Mutations in a minibinder against a TetR family transcriptional regulator

The target is a TetR family transcriptional regulator.

Target sequence: MTGTWRHLPATARAIAVTATAAVTAAQARDGQAYDEAVVGLAVDERCGLVLGGVVRLLLEESHPDGLTGDDIRQVLTRCVQGATRWRSDVDPHVVLVLLAGALGVYDPEGDESPPDASALARHAPLLVADLLATTNVPFDDYLAAAFTEIERTERQD

Starting binder sequence: MSVVERFFGGRRARRRELRILIELLREDPEDVVAEFKEMGLSDEEARRLLERLKRIVRRAVRRARQ

Modelled complex:
């Protein structure tokens, strides 16, 4: 029996469908499906917020004793290596910014060329798919947890 | 608010996370460059990526001290 996130409000369900399409395409290494899915991600900022939350959760769960510098370099290198096998548009600087942002250390004011929303949307699902491969927990669980965290933060004004 | 801040909600690093990143800067840069080249980067590209990492971390440390 398959579970769904069906009880979410309609707008959250649309975000979940869009994010899931991109991550599923990345897991399948399906270039056409990925290109189509990423278009939807780039137009809705909340998709980015959700995927950013998922990256943070995945990093924390895969390193319960704490991250090291070696861990960050390993994730960066592994993600880029894996993605370049089927993508020609992978920019390691964007993956680095995604990792730094998840850790809370990235300041765009200190960067001459911060990545734009399109670049982030094209790379975030690659990083999510890479991190998911290190765990037996399905994407839906991380997605649900990310929505919960976002709603909790927004209720605090 | 920048696009990256919207992606991550503007969260700032804690001291523990900063310490991990400072240790990155203390590693032998040639070892880091060699690892970046494993992802298919040229020597020049790997050094540019390392320099960007260094700038990000130095900026984060400076902001934490303000």
């Amino acid at each position: 029996m398959t579970g769904t996130w069906r009880h979410l409000p309609a707008t959250a369900r649309a975000i979940a469908v869009t994010a899931t399409a991109a991550v599923t395409a990345a897991q399948a290494r399906d270039g056409q499906a990925y290109d189509e899915a990423v278009v939807g991600l780039a137009v809705d900022e909340r998709c980015g917020l959700v995927l950013g939350g998922v990256v943070r959760l995945l990093l924390e769960e895969s390193h319960p004793d704490g991250l090291t510098g070696d861990d960050i370099r390993q994730v960066l290198t592994r993600c880029v290596q894996g993605a370049t096998r089927w993508r020609s548009d992978v920019d390691p600087h964007v993956v680095l910014v995604l990792l730094a942002g998840a850790l809370g250390v990235y300041d765009p004011e200190g960067d001459e060329s911060p990545p734009d929303a399109s670049a982030l949307a094209r790379h975030a699902p690659l990083l999510v798919a890479d991190l998911l491969a290190t765990t037996n927990v399905p994407f839906d669980d991380y997605l649900a947890a990310a929505f919960t965290e976002i709603e909790r933060t927004e209720r605090q004004d | 608010m920048s696009v990256v801040e919207r992606f991550f909600g503007g969260r700032r690093a804690r001291r523990r996370e900063l310490r991990i990143l400072i240790e990155l800067l203390r590693e032998d840069p040639e070892d880091v460059v060699a690892e970046f080249k494993e992802m298919g980067l040229s020597d020049e590209e790997a050094r540019r990526l390392l320099e960007r990492l260094k700038r990000i971390v130095r900026r984060a440390v400076r902001r934490a001290r303000q």

All structures and binding effects described here are computed rather than measured.

1. E5L and M39Q together are predicted to weaken binding greatly relative to the starting design, which is the first baseline. Binder Met39, in helix 3, lies against target Leu76, Thr77, Val80 and Pro92, whereas glutamine keeps only Thr77. Binder position 5 has little contact either way. A polar amide probably suits this largely nonpolar patch poorly, although the two mutations are not separated. Neither is kept.

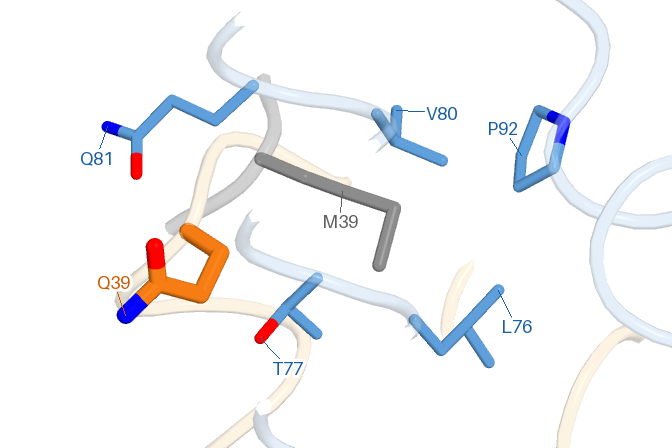
M39Q beside target Leu76, Thr77, Val80 and Pro92, with the old side chain gray, the new one orange and target residues blue. In every panel, a dashed line is a polar contact in that particular model; the text follows the consensus of the predictions, so the two can differ.

2. Against the baseline, the variant with R11M and M39R loses on predicted affinity. Binder Met11 removes a positive charge near target Arg56 and meets target Gly52 and Ala102. Binder Arg39, however, holds only target Thr77, as glutamine did. The lost nonpolar packing may outweigh any relief of repulsion, and the baseline stands.

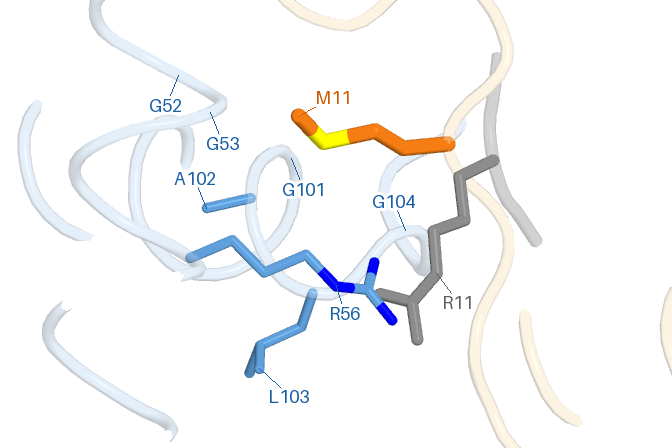
R11M near target Gly52, Arg56 and Ala102.

3. Variant F8L is computed to be roughly affinity-preserving. In the binder's first loop, leucine retains target Leu98 and Gly101, exchanges Gly52 and Ala102 for Val97 and Tyr106, and loses a backbone hydrogen bond to Arg56. One set of nonpolar contacts seems to substitute for another. The mutation is not adopted.

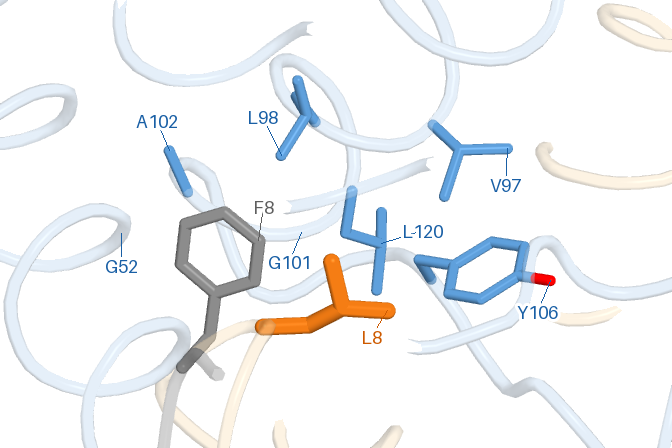
F8L among target Val97, Leu98, Gly101 and Tyr106.

4. Judged against the baseline, V4A confers little change in predicted binding. This helix 1 position stays against target Tyr106 and trades target Val97 for Pro108. Valine's extra bulk appears dispensable, but removing it brings no advantage, so it stays.

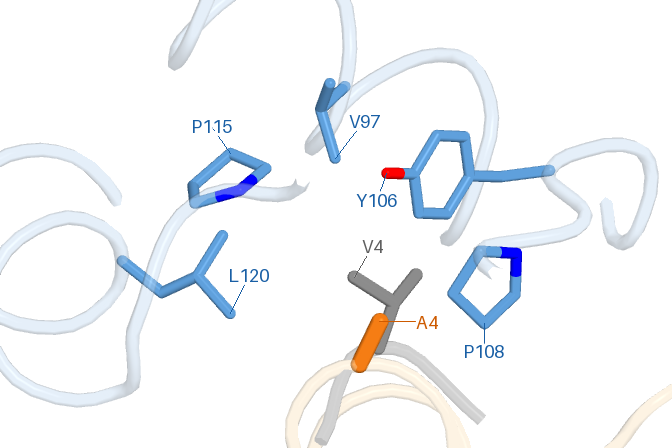
V4A beside target Val97, Tyr106 and Pro108.

5. The E38H variant shows essentially unchanged binding in the model. Binder residue 38 makes a backbone hydrogen bond to target Gln81 with either side chain, which plausibly explains the tolerance. Glutamate remains in the baseline.

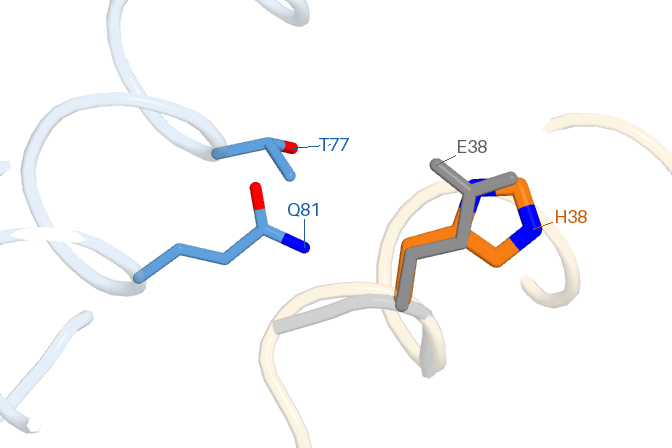
E38H near target Thr77 and Gln81.

6. A13L and I20V, when placed in the baseline, seem inconsequential for predicted binding. Binder Leu13 still touches target Val105 but loses alanine's packing and backbone hydrogen bond with target Gly104. Binder Val20, though one carbon smaller than isoleucine, still reaches target Leu67 and Thr68. Neither mutation is carried forward.

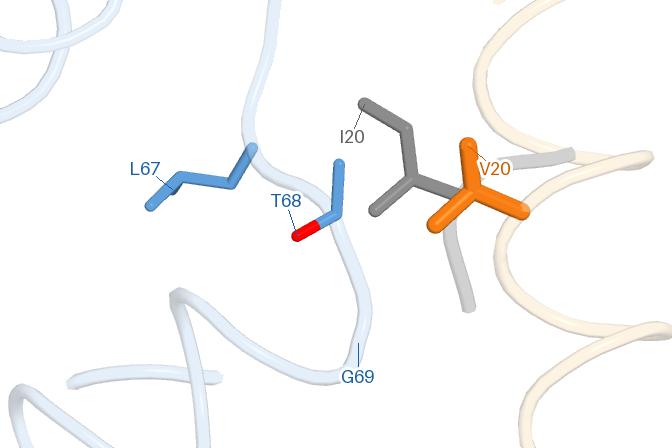
I20V beside target Leu67, Thr68 and Gly69.

7. E27A is expected to strengthen binding. Binder Glu27, in a loop, forms a salt bridge with target Arg73 but also sits close to the negative charge of target Asp70. Alanine gives up both interactions and only grazes Arg73. The salt bridge may have been worth less than the cost of repulsion and of partly desolvating a carboxylate. This variant becomes the baseline.

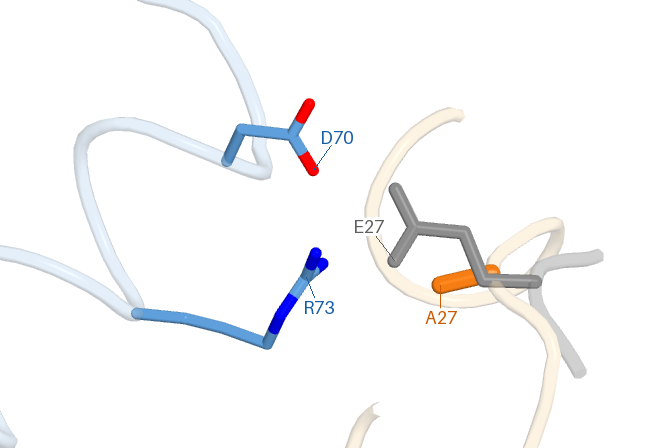
E27A with target Asp70 and Arg73.

8. Against the new baseline, the variant with L21Y and V32K loses heavily on predicted affinity. Binder Tyr21 keeps target Val105, adds Ile72, Ala100 and Leu103, and hydrogen-bonds to the target backbone at Leu99 and Ala100. Binder Lys32 largely loses valine's contact with target Arg73 and brings a positive charge into its neighborhood. Either that charge or the burial of a bulky, polar-tipped ring could be costly. More contacts need not mean a better fit, and both mutations are dropped.

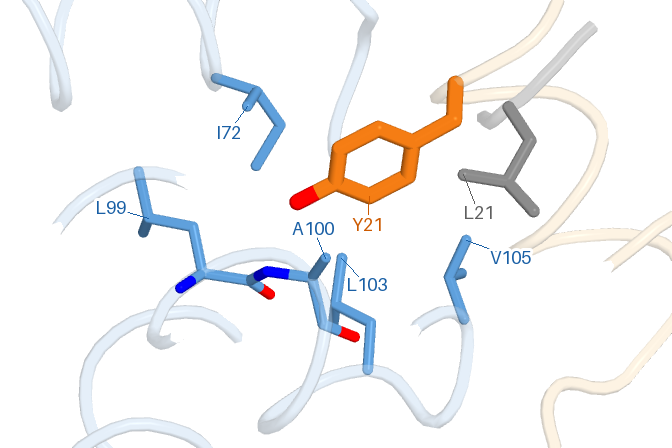
L21Y among target Ile72, Leu99, Ala100, Leu103 and Val105.

9. The pairing of R11A and I56V is computed to be affinity-lowering. Binder Ala11 only brushes target Arg56, removing both packing and a like-charge encounter. In helix 4, binder Val56 keeps target Tyr106 but no longer reaches target Leu96. Shortening these side chains probably loosens the fit, with the share of each unknown. The baseline is unchanged.

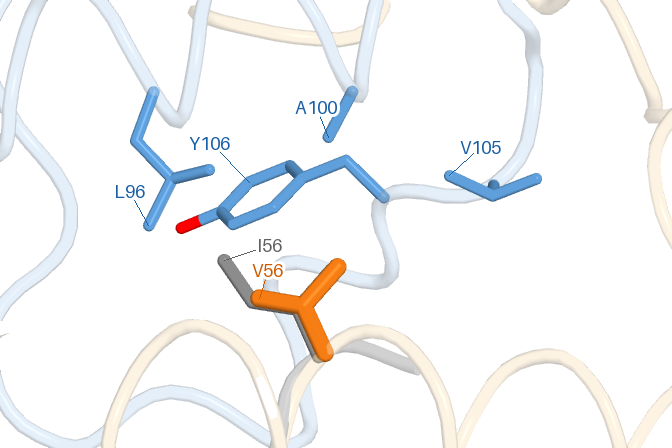
I56V near target Leu96, Ala100 and Tyr106.

10. Judged against the baseline, M39L confers diminished binding in the model. Leucine keeps target Thr77 and Val80 and gains Gln81, but loses Pro92, and the backbone hydrogen bond from binder Glu38 to target Gln81 disappears. Since leucine is also hydrophobic, this single mutation suggests that the patch favors methionine's long, flexible, unbranched shape. Methionine stays.

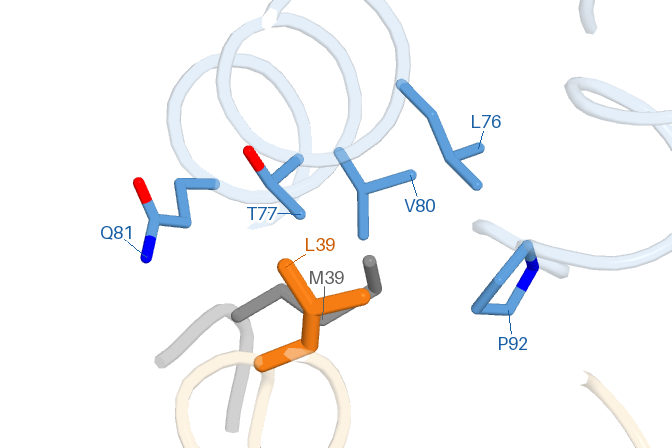
M39L beside target Thr77, Val80, Gln81 and Pro92.

11. The F7R variant shows about the same predicted binding as the baseline. Binder Phe7 rests against target Gly48, Leu98, Leu120 and Ala124, whereas arginine makes only glancing contacts. Binder Val3 and Phe8 also lose some packing. That so much can go at no evident cost suggests that helix 1 contributes little. The variant is set aside.

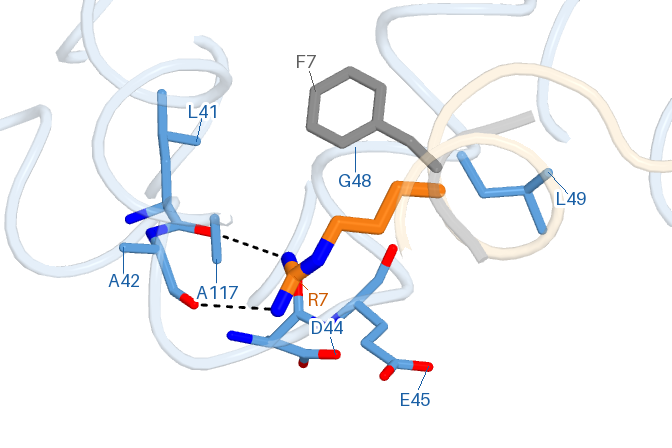
F7R near target Gly48, Leu49 and Ala117.

12. G10T and E38T together appear inconsequential for computed binding. Binder position 10 has no lasting target contact before or after. Binder Thr38 adds a second hydrogen bond to target Gln81, and binder Glu35 gains one to target Thr77. These bonds yield no net benefit in this pairing, and the baseline holds.

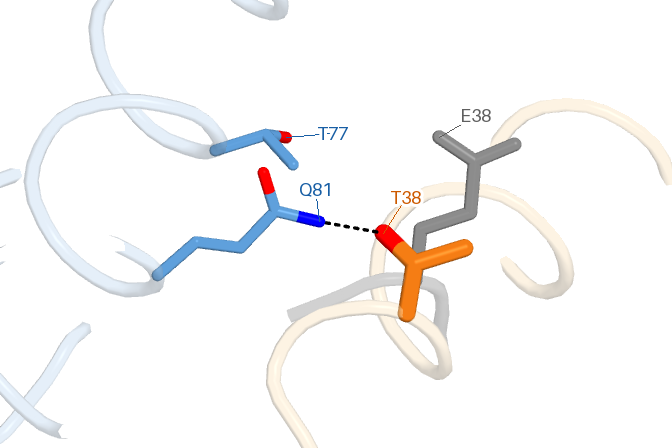
E38T beside target Thr77 and Gln81.

13. E38T combined with V57A is predicted to strengthen binding. The same new hydrogen bonds form to target Gln81 and Thr77, while binder residue 57 makes no sustained contact as either valine or alanine. Contacts therefore do not explain the difference from variant 12. Ala57 might help the binder's helices settle, or G10T might have masked a benefit. Both E38T and V57A join E27A in the baseline.

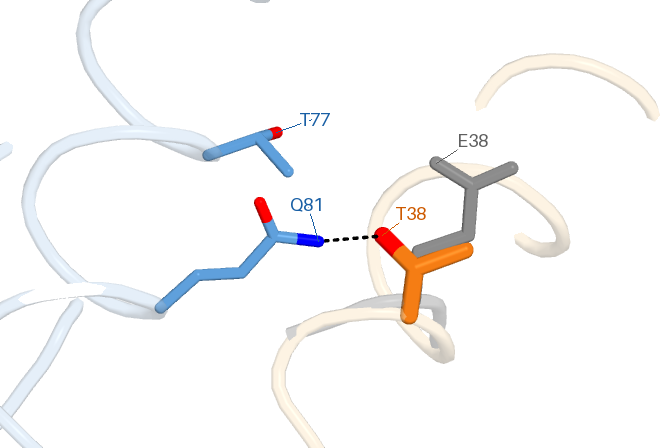
E38T with target Thr77 and Gln81.

14. Against this baseline, the variant with E17W and R52H roughly ties on predicted affinity. Binder Trp17 keeps target Leu103 and adds Val105. Binder His52 retains target His93 and Leu96, replaces the salt bridge to target Asp111 with a hydrogen bond and packing, and loses the bond to the backbone of target Ser113. Gains and losses may cancel. Neither mutation is kept.

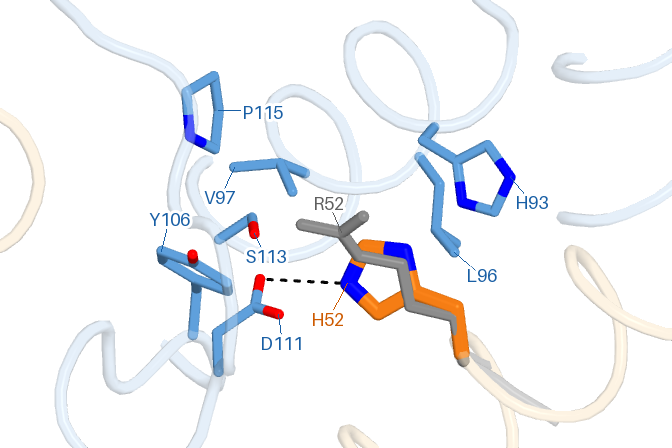
R52H among target His93, Leu96, Asp111 and Ser113.

15. The variant with F8H and L49K is computed to be strongly affinity-lowering. In the baseline, binder Phe8 contacts target Gly52, Leu98, Gly101 and Ala102, and binder Leu49 covers target Pro92, His93 and Leu96. The variant cannot be placed reliably on the target, so its contacts are unknown. Putting polar groups at two hydrophobic positions is a plausible cause. Both mutations are discarded.

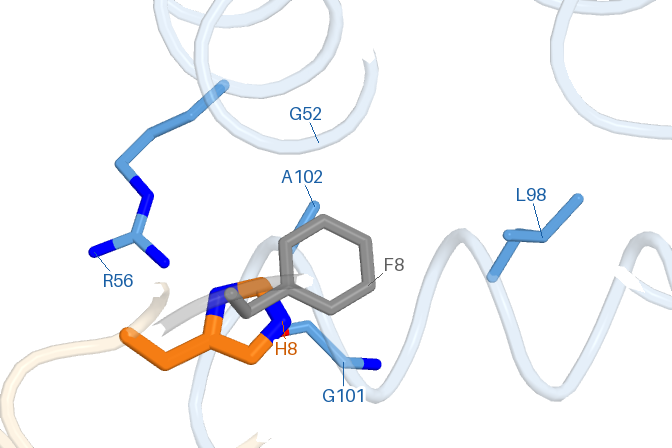
F8H near target Gly52, Leu98, Gly101 and Ala102, with the variant superimposed on the earlier design's pose.

16. Relative to the baseline, L41F with R48K confers diminished predicted binding. Binder residue 41 still meets target Pro92, and binder residue 48 still only skims target His93. Nearby, however, binder Met39 loses target Leu76 and Pro92, and binder Glu35 loses its bond to target Thr77. The larger ring may displace helix 3, though its effect is not isolated. The baseline stands.

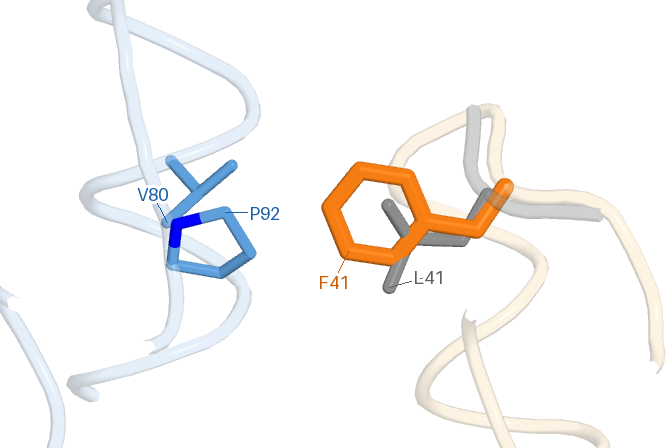
L41F beside target Val80 and Pro92.

17. The V3A variant shows little change in modelled binding. Alanine keeps target Ala117 and trades Leu120 for Asp116, while binder Val4 takes over the contact with target Leu120. Helix 1 again seems to rearrange at little cost. The mutation is not retained.

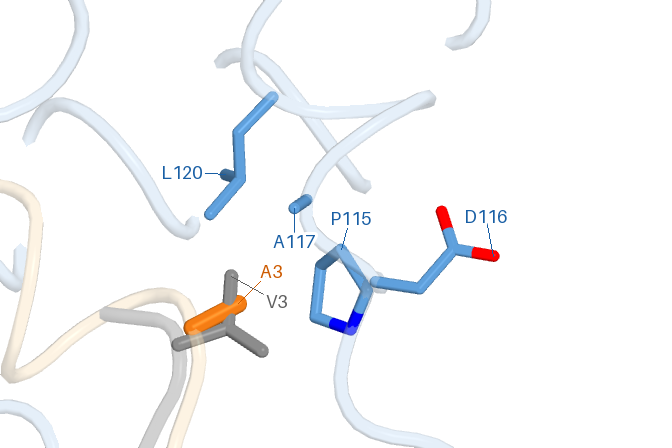
V3A near target Asp116, Ala117 and Leu120.

18. E23Y and E35Q, placed together in the baseline, seem unfavorable to predicted binding. Binder Tyr23 loses glutamate's hydrogen bond to the backbone of target Gly69 and finds no stable replacement. Binder Gln35 exchanges the salt bridge with target Arg73 for a hydrogen bond and packing, and lets go of target Thr77. Either loss could matter, and neither mutation is kept.

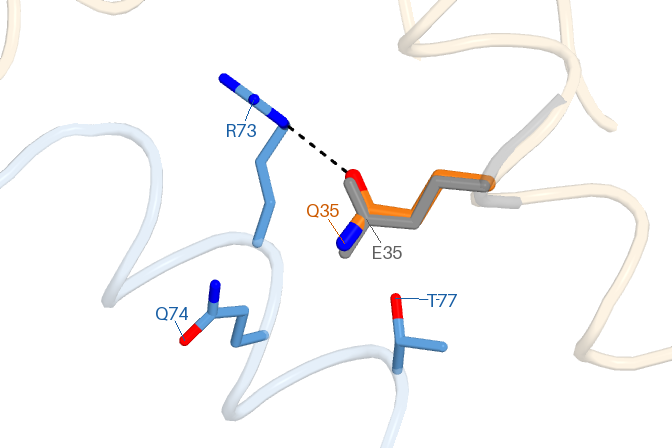
E35Q beside target Arg73, Gln74 and Thr77.

19. F7R with E23Q is expected to strengthen binding. Binder Gln23 preserves the hydrogen bond to the backbone of target Gly69 and adds packing against target Thr68. Binder Arg7 leaves phenylalanine's site at target Gly48, Leu98 and Leu120 and only grazes target Thr153. F7R alone was neutral on an earlier baseline, which points toward Gln23 or the combination, but E23Q is not tested alone. Both are carried forward.

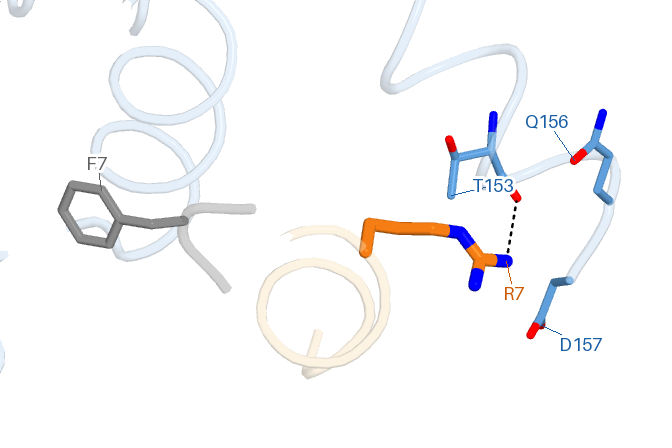
F7R near target Thr153, Gln156 and Asp157, with the old binder superimposed on the new pose.

Variant 19 is the best design overall, carrying F7R, E23Q, E27A, E38T and V57A. It is predicted to bind far better than the starting design, and its interface is modelled with confidence.

Final binder sequence: MSVVERRFGGRRARRRELRILIQLLRADPEDVVAEFKTMGLSDEEARRLLERLKRIARRAVRRARQ

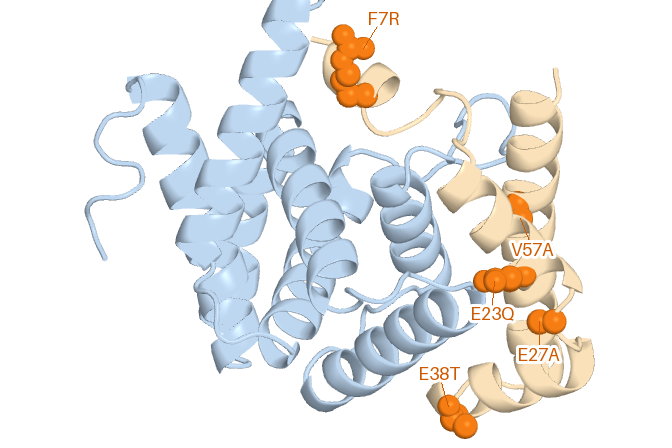
The final complex, with the target pale blue, the binder pale orange and side chains that differ from the start as orange spheres.

The predictions favor an interface carried by binder helices 2, 3 and 4. Helix 1 tolerates several mutations and has no steady target contact in the final complex. The clearest preference is for methionine at binder position 39, spanning target Leu76, Thr77, Val80 and Pro92. Binder Ile20, Leu21, Leu24, Val32, Phe36, Leu41, Leu49, Leu53 and Ile56 supply further hydrophobic packing, although none is mutated in isolation.

Around this core, the favored design pairs binder Glu35 with target Arg73, binder Arg52 with target Asp111, and binder Arg59 and Arg63 with target Asp107. Binder Arg16 and Glu17 likewise meet target Glu60 and Arg56. Elsewhere, neutral side chains appear to suit: alanine at binder position 27 near target Asp70, glutamine at 23 for the backbone of target Gly69, and threonine at 38 for target Gln81.

The predictions disfavor an acid at binder position 27 and a branched replacement for Met39. Less certainly, because the evidence comes from paired mutations, they also argue against polar residues at binder position 39, aromatic bulk at 21, 23 or 41, lysine at 32 or 49, a shorter side chain at 56, and loss of the charge at 35.